Reading the interface of a minibinder for a Marinilabiliaceae peptidyl-prolyl cis-trans isomerase

The target isomerase: MKNTLLIILTLALALGSCKKEESVMEKDDKTIQKYLDSNDITTAIKDPSGVYIQHIKEGTGESPILSDNIKVKYELYNLPSDTRVPQTDDPITFKLSELILGWQIGIPYMKKGGAAYLYVPSSYAYRDGKVLKFKITLIDF

The 93-residue starting binder: GGGPMTEEELRAVAEDAWEQLREFLEALRALGPDAEGYIRATVADEDGNPLWYVMVPVSAEDSDEDVFRAIAEGIRFREPELAEAMRRFLESL

The two are predicted to dock like this:
Amino acid sequence: MKNTLLIILTLALALGSCKKEESVMEKDDKTIQKYLDSNDITTAIKDPSGVYIQHIKEGTGESPILSDNIKVKYELYNLPSDTRVPQTDDPITFKLSELILGWQIGIPYMKKGGAAYLYVPSSYAYRDGKVLKFKITLIDF
Amino acid sequence: GGGPMTEEELRAVAEDAWEQLREFLEALRALGPDAEGYIRATVADEDGNPLWYVMVPVSAEDSDEDVFRAIAEGIRFREPELAEAMRRFLESL
Repeated sequence: MKNTLLIILTLALALGSCKKEESVMEKDDKTIQKYLDSNDITTAIKDPSGVYIQHIKEGTGESPILSDNIKVKYELYNLPSDTRVPQTDDPITFKLSELILGWQIGIPYMKKGGAAYLYVPSSYAYRDGKVLKFKITLIDF
Repeated sequence: GGGPMTEEELRAVAEDAWEQLREFLEALRALGPDAEGYIRATVADEDGNPLWYVMVPVSAEDSDEDVFRAIAEGIRFREPELAEAMRRFLESL
């Protein structure tokens, strides 16, 4: 049996982004770049979406897919302030396909037992203008 | 089937993705020179079930080739053979 793959494209329009000024995406990327530079972080991978992944610890085995339930611990910070947003430290299980786009894009870079920072532009987070840093430990899936 | 995809199958997937991309970018450009959006390139199994995706921001000013390369770059993380087939497809144009 062949592991045949397909690629299916869709286009989503960015309403209200037909400005001649710097787009939200460009502004958010500058915020992330400035944060990385200020903290001498040189190991972050920029995904083509504009989400950045900085591995803290490599995991083992395979990476999750969208249909997986993932068990994680996470910390959430606003950027550029680096202010922690309160949340539980207990492990939580989520269905990956139901999470914010930044996690759906970034967590497949991780493997079981790994940990990483995800730097997420506002368009891939809560779309409230806030750029976020997540520290994620991928416990199981 | 069985086993990994052949070079012919990989090229066919790459060519189909390229044709899809050109149609979407043509549609985007028709909205005007300031139009922006996102291409979601979903990697799916043979039944069409989504496995994971690449998301690429796009504008009317981006070239088809640069966007296709960005998609391939995102795919390389998990499917390096498919990403290479996409790169080779572009080189053959």

The site has two parts. The target's N-terminal stretch, M1 to A14, includes a hydrophobic strand that pairs with the binder's first strand and lies against its first helix. Further along the target, P48, S49, S63 to L66, Q104, I105, P108, Y109 and Y124 form a surface facing mainly the binder's second strand and a later loop.

All structures and outcomes here come from computational prediction, and none is measured. Mutations are always in the binder, and each variant is built on and compared with the reference, the best design so far.

1. Suppose L51→A is present. Is the binder predicted to bind more poorly? Yes, more poorly. This second-strand position keeps its backbone hydrogen bond to target L66, and alanine now touches target I65. However, binder E73 and I75 lose contact with target P48 and I7, suggesting that the larger leucine helps seat other parts of the interface.

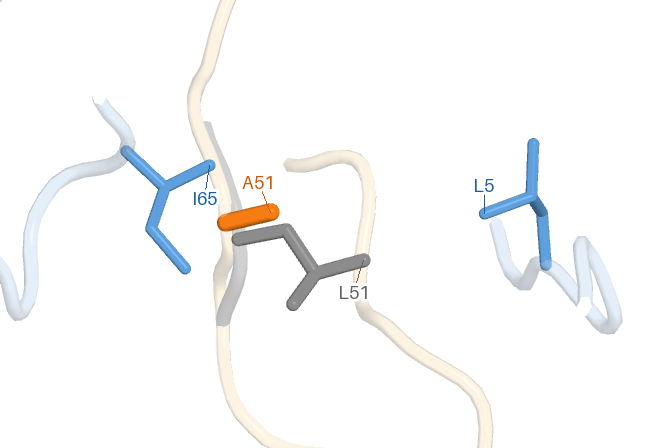
L51→A with target L5 and I65; in the close-ups, the old side chain is gray, the new one orange and the target's residues blue. Dashes in these pictures mark polar contacts in a single prediction; the description keeps to bonds found in a majority of the models.

2. Are G2→W and E9→R together likely to hurt the modelled interaction? Yes, they likely hurt it. In the opening loop, tryptophan lies against target K2, N3 and L5, but glycine's backbone hydrogen bond to target M1 is gone. In the first helix, arginine touches target T4 and gives up glutamate's salt bridge to target K2. Either loss could outweigh the new packing.

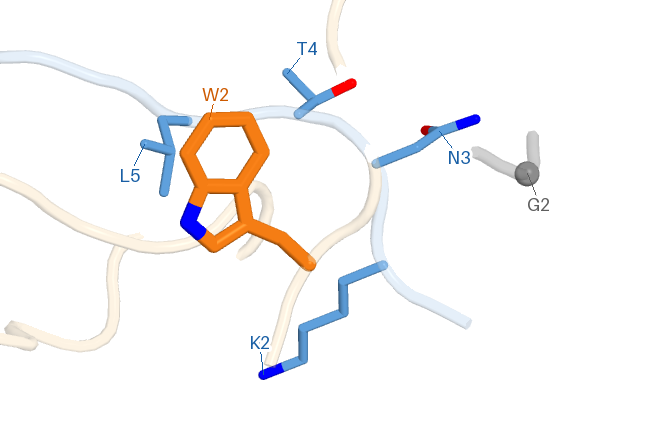
G2→W with target K2, N3, T4 and L5, the old binder laid onto the new pose.

3. Should the variant with I39→V and F77→Y count as a predicted downgrade? No, it is essentially a lateral move. The shorter valine in the first strand keeps target L9 but no longer reaches L11. Tyrosine, in the later loop, stays against target Y109, adds contact with I45 and hydrogen-bonds to H55. Binder E73 leaves target P48. Gains and losses may cancel, and the starting design remains the reference.

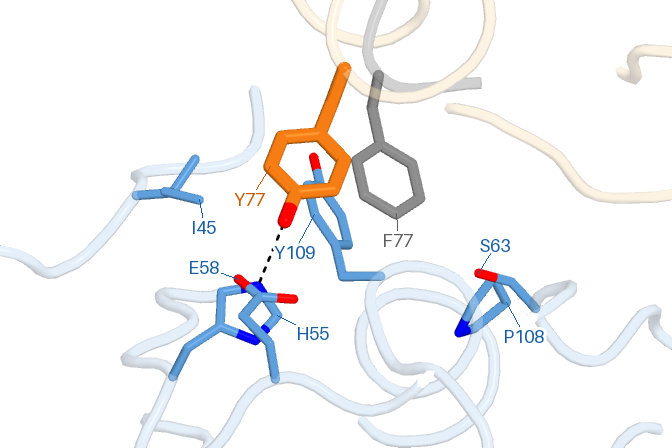
F77→Y with target I45, H55, E58, S63, P108 and Y109.

4. Does combining E9→D with L82→G help or harm predicted binding? It harms it. Aspartate keeps the negative charge but is shorter, and the salt bridge to target K2 disappears. Glycine removes the third helix's leucine from target I7, and binder V13 also loses target L6. Glycine tends to loosen helices too, though the two mutations' effects cannot be separated.

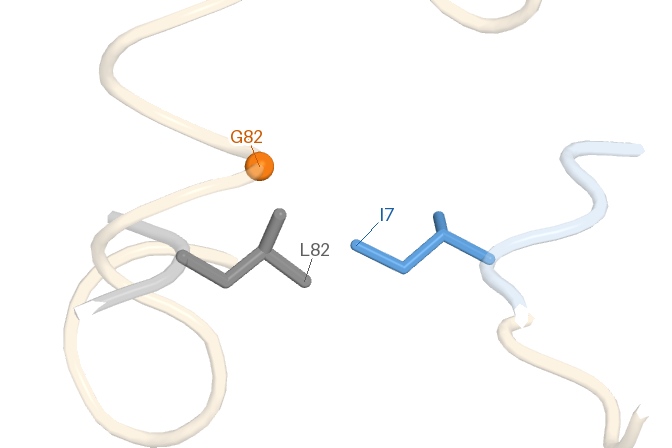
L82→G with target I7.

5. Suppose E9→D comes with F77→Q instead. Is a poorer binder expected? Yes, a far poorer one. The complex cannot be modelled reliably, so the new contacts are unknown. In the reference, binder E9 pairs with target K2 and binder F77 rests on target Y109. Replacing that aromatic ring with a polar amide plausibly adds to any cost of the shorter acid.

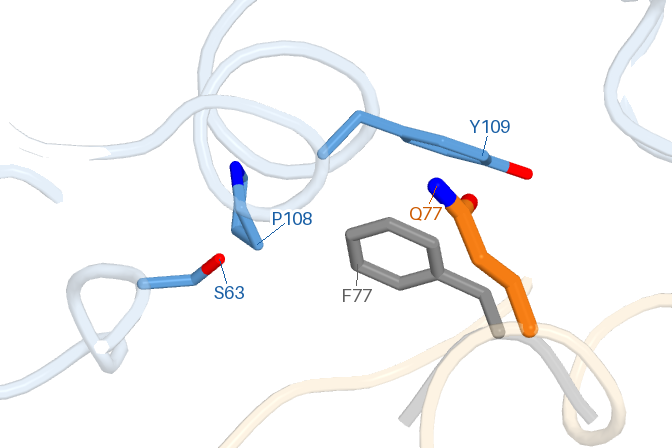
F77→Q with target S63, P108 and Y109.

6. Are F24→I and M55→L likely to hurt the predicted interaction? No, they should help. In the first helix, isoleucine covers target L9, T10 and L11 as phenylalanine did. In the second strand, leucine keeps the backbone hydrogen bond to target S49 and the contact with Y124, and adds I105. Branched aliphatic side chains may fit these surfaces better, even though binder I39 loses target L11 and binder E73 loses target P48. Both mutations enter the new reference.

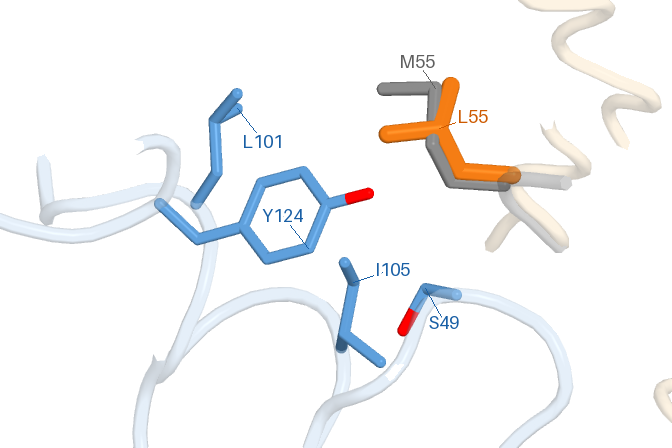
M55→L with target S49, L101, I105 and Y124.

7. Is W52→Y a predicted downgrade from the reference? Yes, a downgrade. Either ring only grazes target L66, but the neighboring binder Y53 loses its hydrogen bond to target Q104 and its packing against Q104 and I105. Binder E73 does regain target P48. The larger tryptophan probably acts indirectly, holding the second strand so that its neighbor meets the target helix.

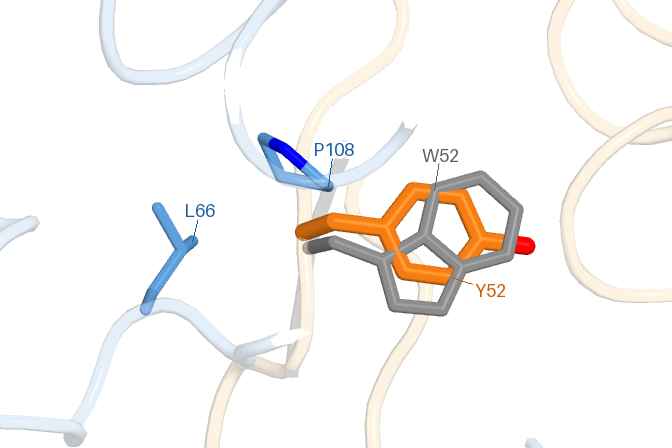
W52→Y with target L66 and P108.

8. Does Y53→N help or harm modelled binding? It harms it. Asparagine still hydrogen-bonds to target Q104 but lacks the ring that lay against target L66, Q104 and I105. Binder L51 and R78 also lose target I65 and S63, and gains elsewhere, such as binder L55 reaching target L101, do not compensate. The hydrogen bond alone appears to be no substitute for aromatic packing.

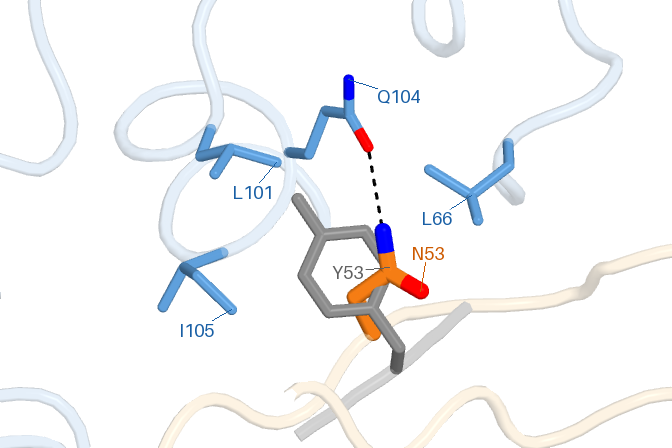
Y53→N with target L66, L101, Q104 and I105.

9. Suppose V43→I and L51→I are both present. Does predicted binding become poorer? Yes, it does. Position 43, in the first strand, still touches target L5. Position 51 still makes the backbone hydrogen bond to target L66 and touches I65, as leucine does in the current reference. The unchanged contacts leave the decline unexplained.

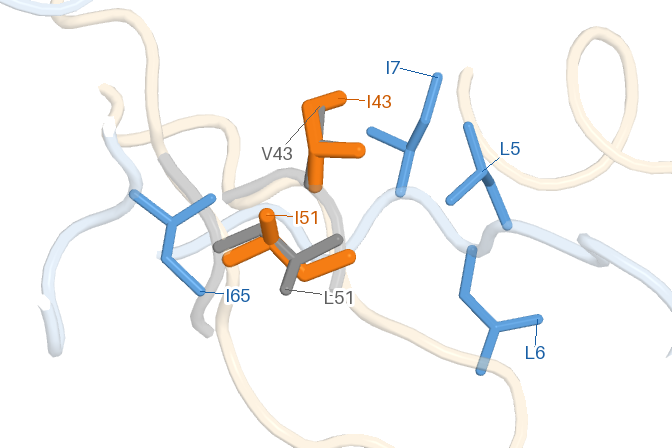
L51→I and V43→I with target L5, L6, I7 and I65.

10. Are L28→S and P57→V likely to hurt the computed interaction? Yes, badly. Both positions are peripheral: the first-helix residue 28 brushes target L13, and also L11 as serine, while the second-strand residue 57 shifts from the edge of target P48 and S49 toward Y124. Yet binder R78 loses its hold on target S63 and P64, including hydrogen bonds to their backbone. Losing a hydrophobic leucine or a rigid proline may alter the binder's own shape.

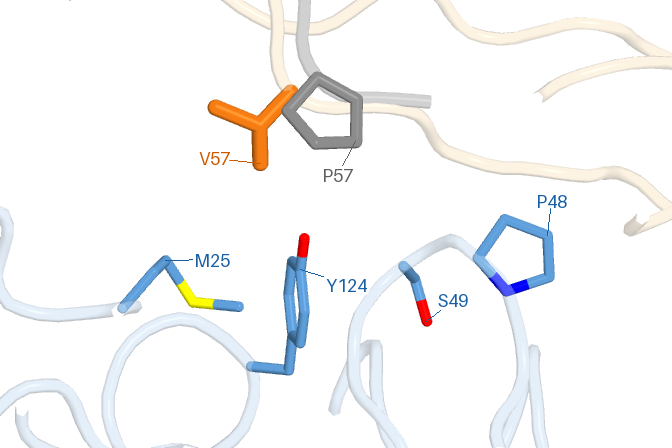
P57→V with target M25, P48, S49 and Y124.

11. Should L51→I on its own be considered a predicted downgrade? Yes, a large one. Its contacts with target I65 and L66 persist, while binder R78 loses its hydrogen bond to the backbone of target S63 and gains contact with P108. Isoleucine branches closer to the backbone than leucine and may nudge the surroundings. With alanine also unfavorable, leucine's particular shape seems to matter, although the contacts hardly account for so large a drop.

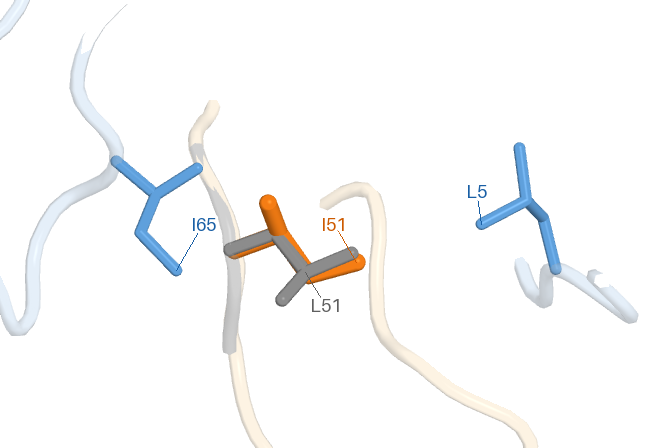
L51→I with target L5 and I65.

12. Do G37→W and L55→S help or harm predicted binding? They harm it greatly, and no dependable binding arrangement emerges. In the reference, the first strand's G37 skims target L11 to A14, where a bulky ring may not fit. Serine, meanwhile, removes the hydrophobic side chain that meets target I105 and Y124. Either change could be responsible.

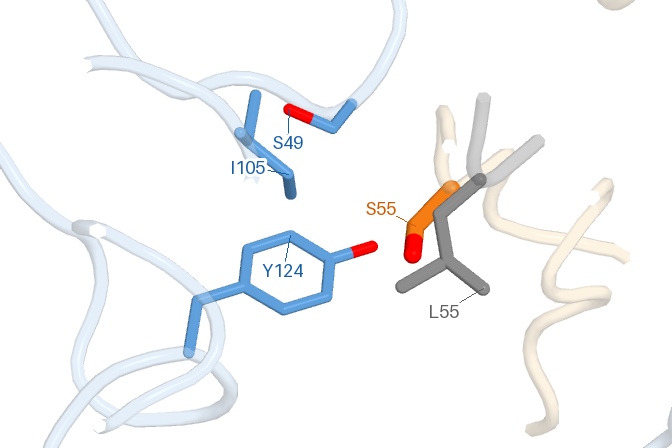
L55→S with target S49, I105 and Y124.

13. Suppose P50→L accompanies L51→A. Is the binder expected to be poorer? Yes, far poorer, with its placement on the target left uncertain. Binder P50 has only a glancing contact with target L66, but proline may stiffen the loop leading into the second strand. Losing it could compound the removal of L51, which was already unfavorable in the starting design.

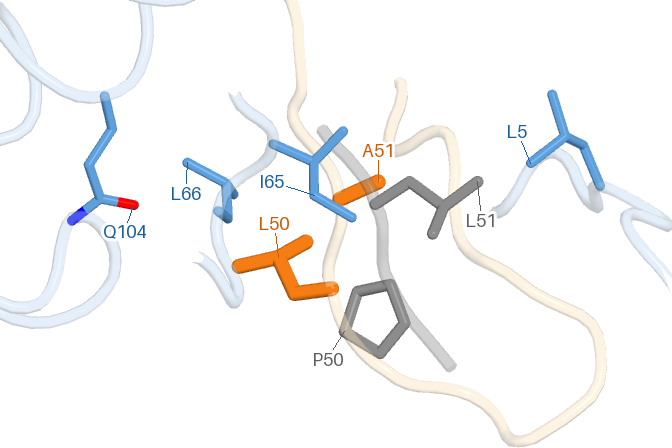
L51→A and P50→L with target L5, I65, L66 and Q104.

14. Is A17→L likely to hurt the predicted interaction? No, it should help. Alanine in the first helix touches only target I7, whereas leucine spans I7 and L9, probably filling spare room along the hydrophobic strand. Binder E73 regains target P48. The variant comes out ahead even though binder V13 and M86 lose target L6 and I7, and binder E36 approaches the like-charged target E22. It becomes the reference.

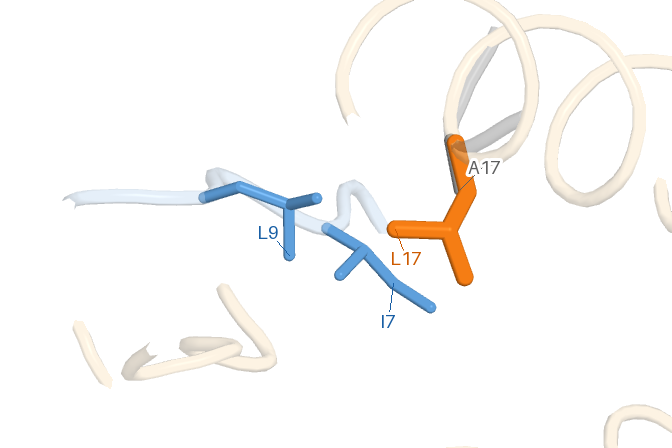
A17→L with target I7 and L9.

15. Is the variant with D34→W and Y38→D a predicted downgrade? Yes, it is. Loop position 34 makes no lasting target contact with either side chain. In the first strand, aspartate keeps the backbone hydrogen bond to target A12, still touches Y124 and adds a hydrogen bond to it. Binder E36 moves away from target E22, but binder L82 loses target I7. A small charged group may replace the ring against Y124 poorly, though the exposed tryptophan could also contribute.

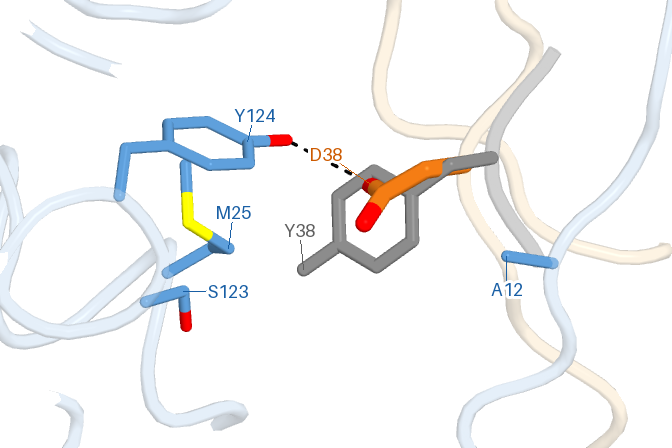
Y38→D with target A12, M25, S123 and Y124.

16. Do R40→E and F77→E help or harm modelled binding? They harm it severely, leaving no trustworthy model of the complex. Binder R40 pairs with target T10 through its backbone, so the effect of reversing its charge is unclear. Glutamate at 77 puts a charge where a ring met target Y109. This fits a preference for aromatics there, but position 77 is never changed alone.

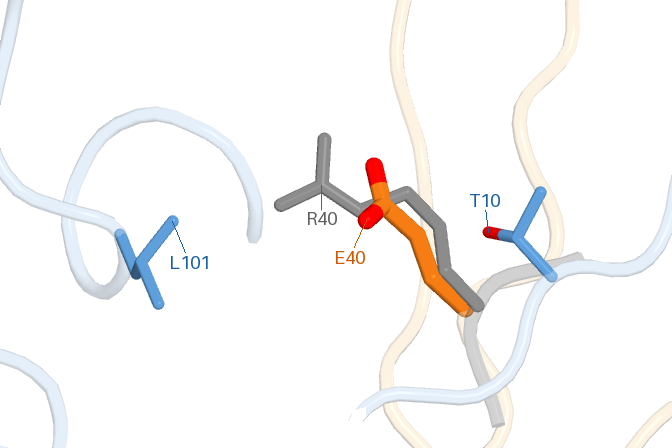
R40→E with target T10 and L101, the variant laid onto the earlier design's pose.

17. Suppose T42→W and Y53→F are present. Is the binder predicted to be poorer? No, better. Tryptophan keeps the first strand's backbone hydrogen bond to target I8, adds packing against I8, T10 and L66, and hydrogen-bonds to T10, linking the two parts of the site. Phenylalanine gives up the hydrogen bond to target Q104 but still covers L66, Q104 and I105. Binder L55 trades target I105 for S49, and binder L28 loses target L11. The added tryptophan surface is a plausible source of the gain, but neither mutation is tested alone. Both are kept.

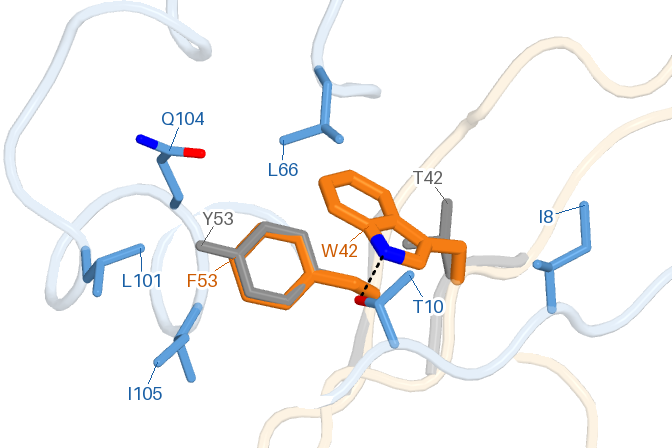
Y53→F and T42→W with target I8, T10, L66, L101, Q104 and I105.

The best design overall carries A17→L, F24→I, T42→W, Y53→F and M55→L. It is predicted to bind far better than the starting design, with a confidently modelled interface.

Its sequence: GGGPMTEEELRAVAEDLWEQLREILEALRALGPDAEGYIRAWVADEDGNPLWFVLVPVSAEDSDEDVFRAIAEGIRFREPELAEAMRRFLESL

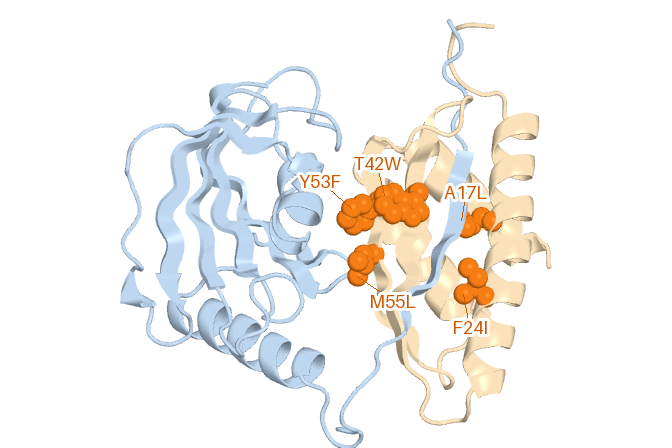
The whole final complex, with the target pale blue, the binder pale orange and the side chains that differ from the start as orange spheres.

The predictions favor a binder that pairs with the target's N-terminal strand and covers its hydrophobic side chains. Binder positions 36, 38, 40, 42, 44 and 46 supply backbone hydrogen bonds along target A14 to T4. Alongside them, leucine is favored at binder 17 against target I7 and L9. The best design also has isoleucine at 24 over target L9 to L11, leucine at 82 on target I7, and tryptophan at 42 reaching across to target L66.

On the other part of the site, the predictions favor leucine at binder 51 beside target I65 and an aromatic ring at 53 against target L66, Q104 and I105, where the hydroxyl appears dispensable. Binder W52 seems to support that ring, and binder R78 hydrogen-bonds to the backbone at target S63 and P64. Paired mutations suggest, less firmly, keeping a hydrophobic side chain at 55 and a ring at 38, both near target Y124, and a ring at 77 against target Y109.

The predictions disfavor small polar or charged replacements at these packing positions, even when a hydrogen bond is kept or gained, and both alanine and isoleucine at 51. They also suggest caution with binder L28, G37, P50 and P57, which have little target contact but may preserve the shape that the rest of the interface needs.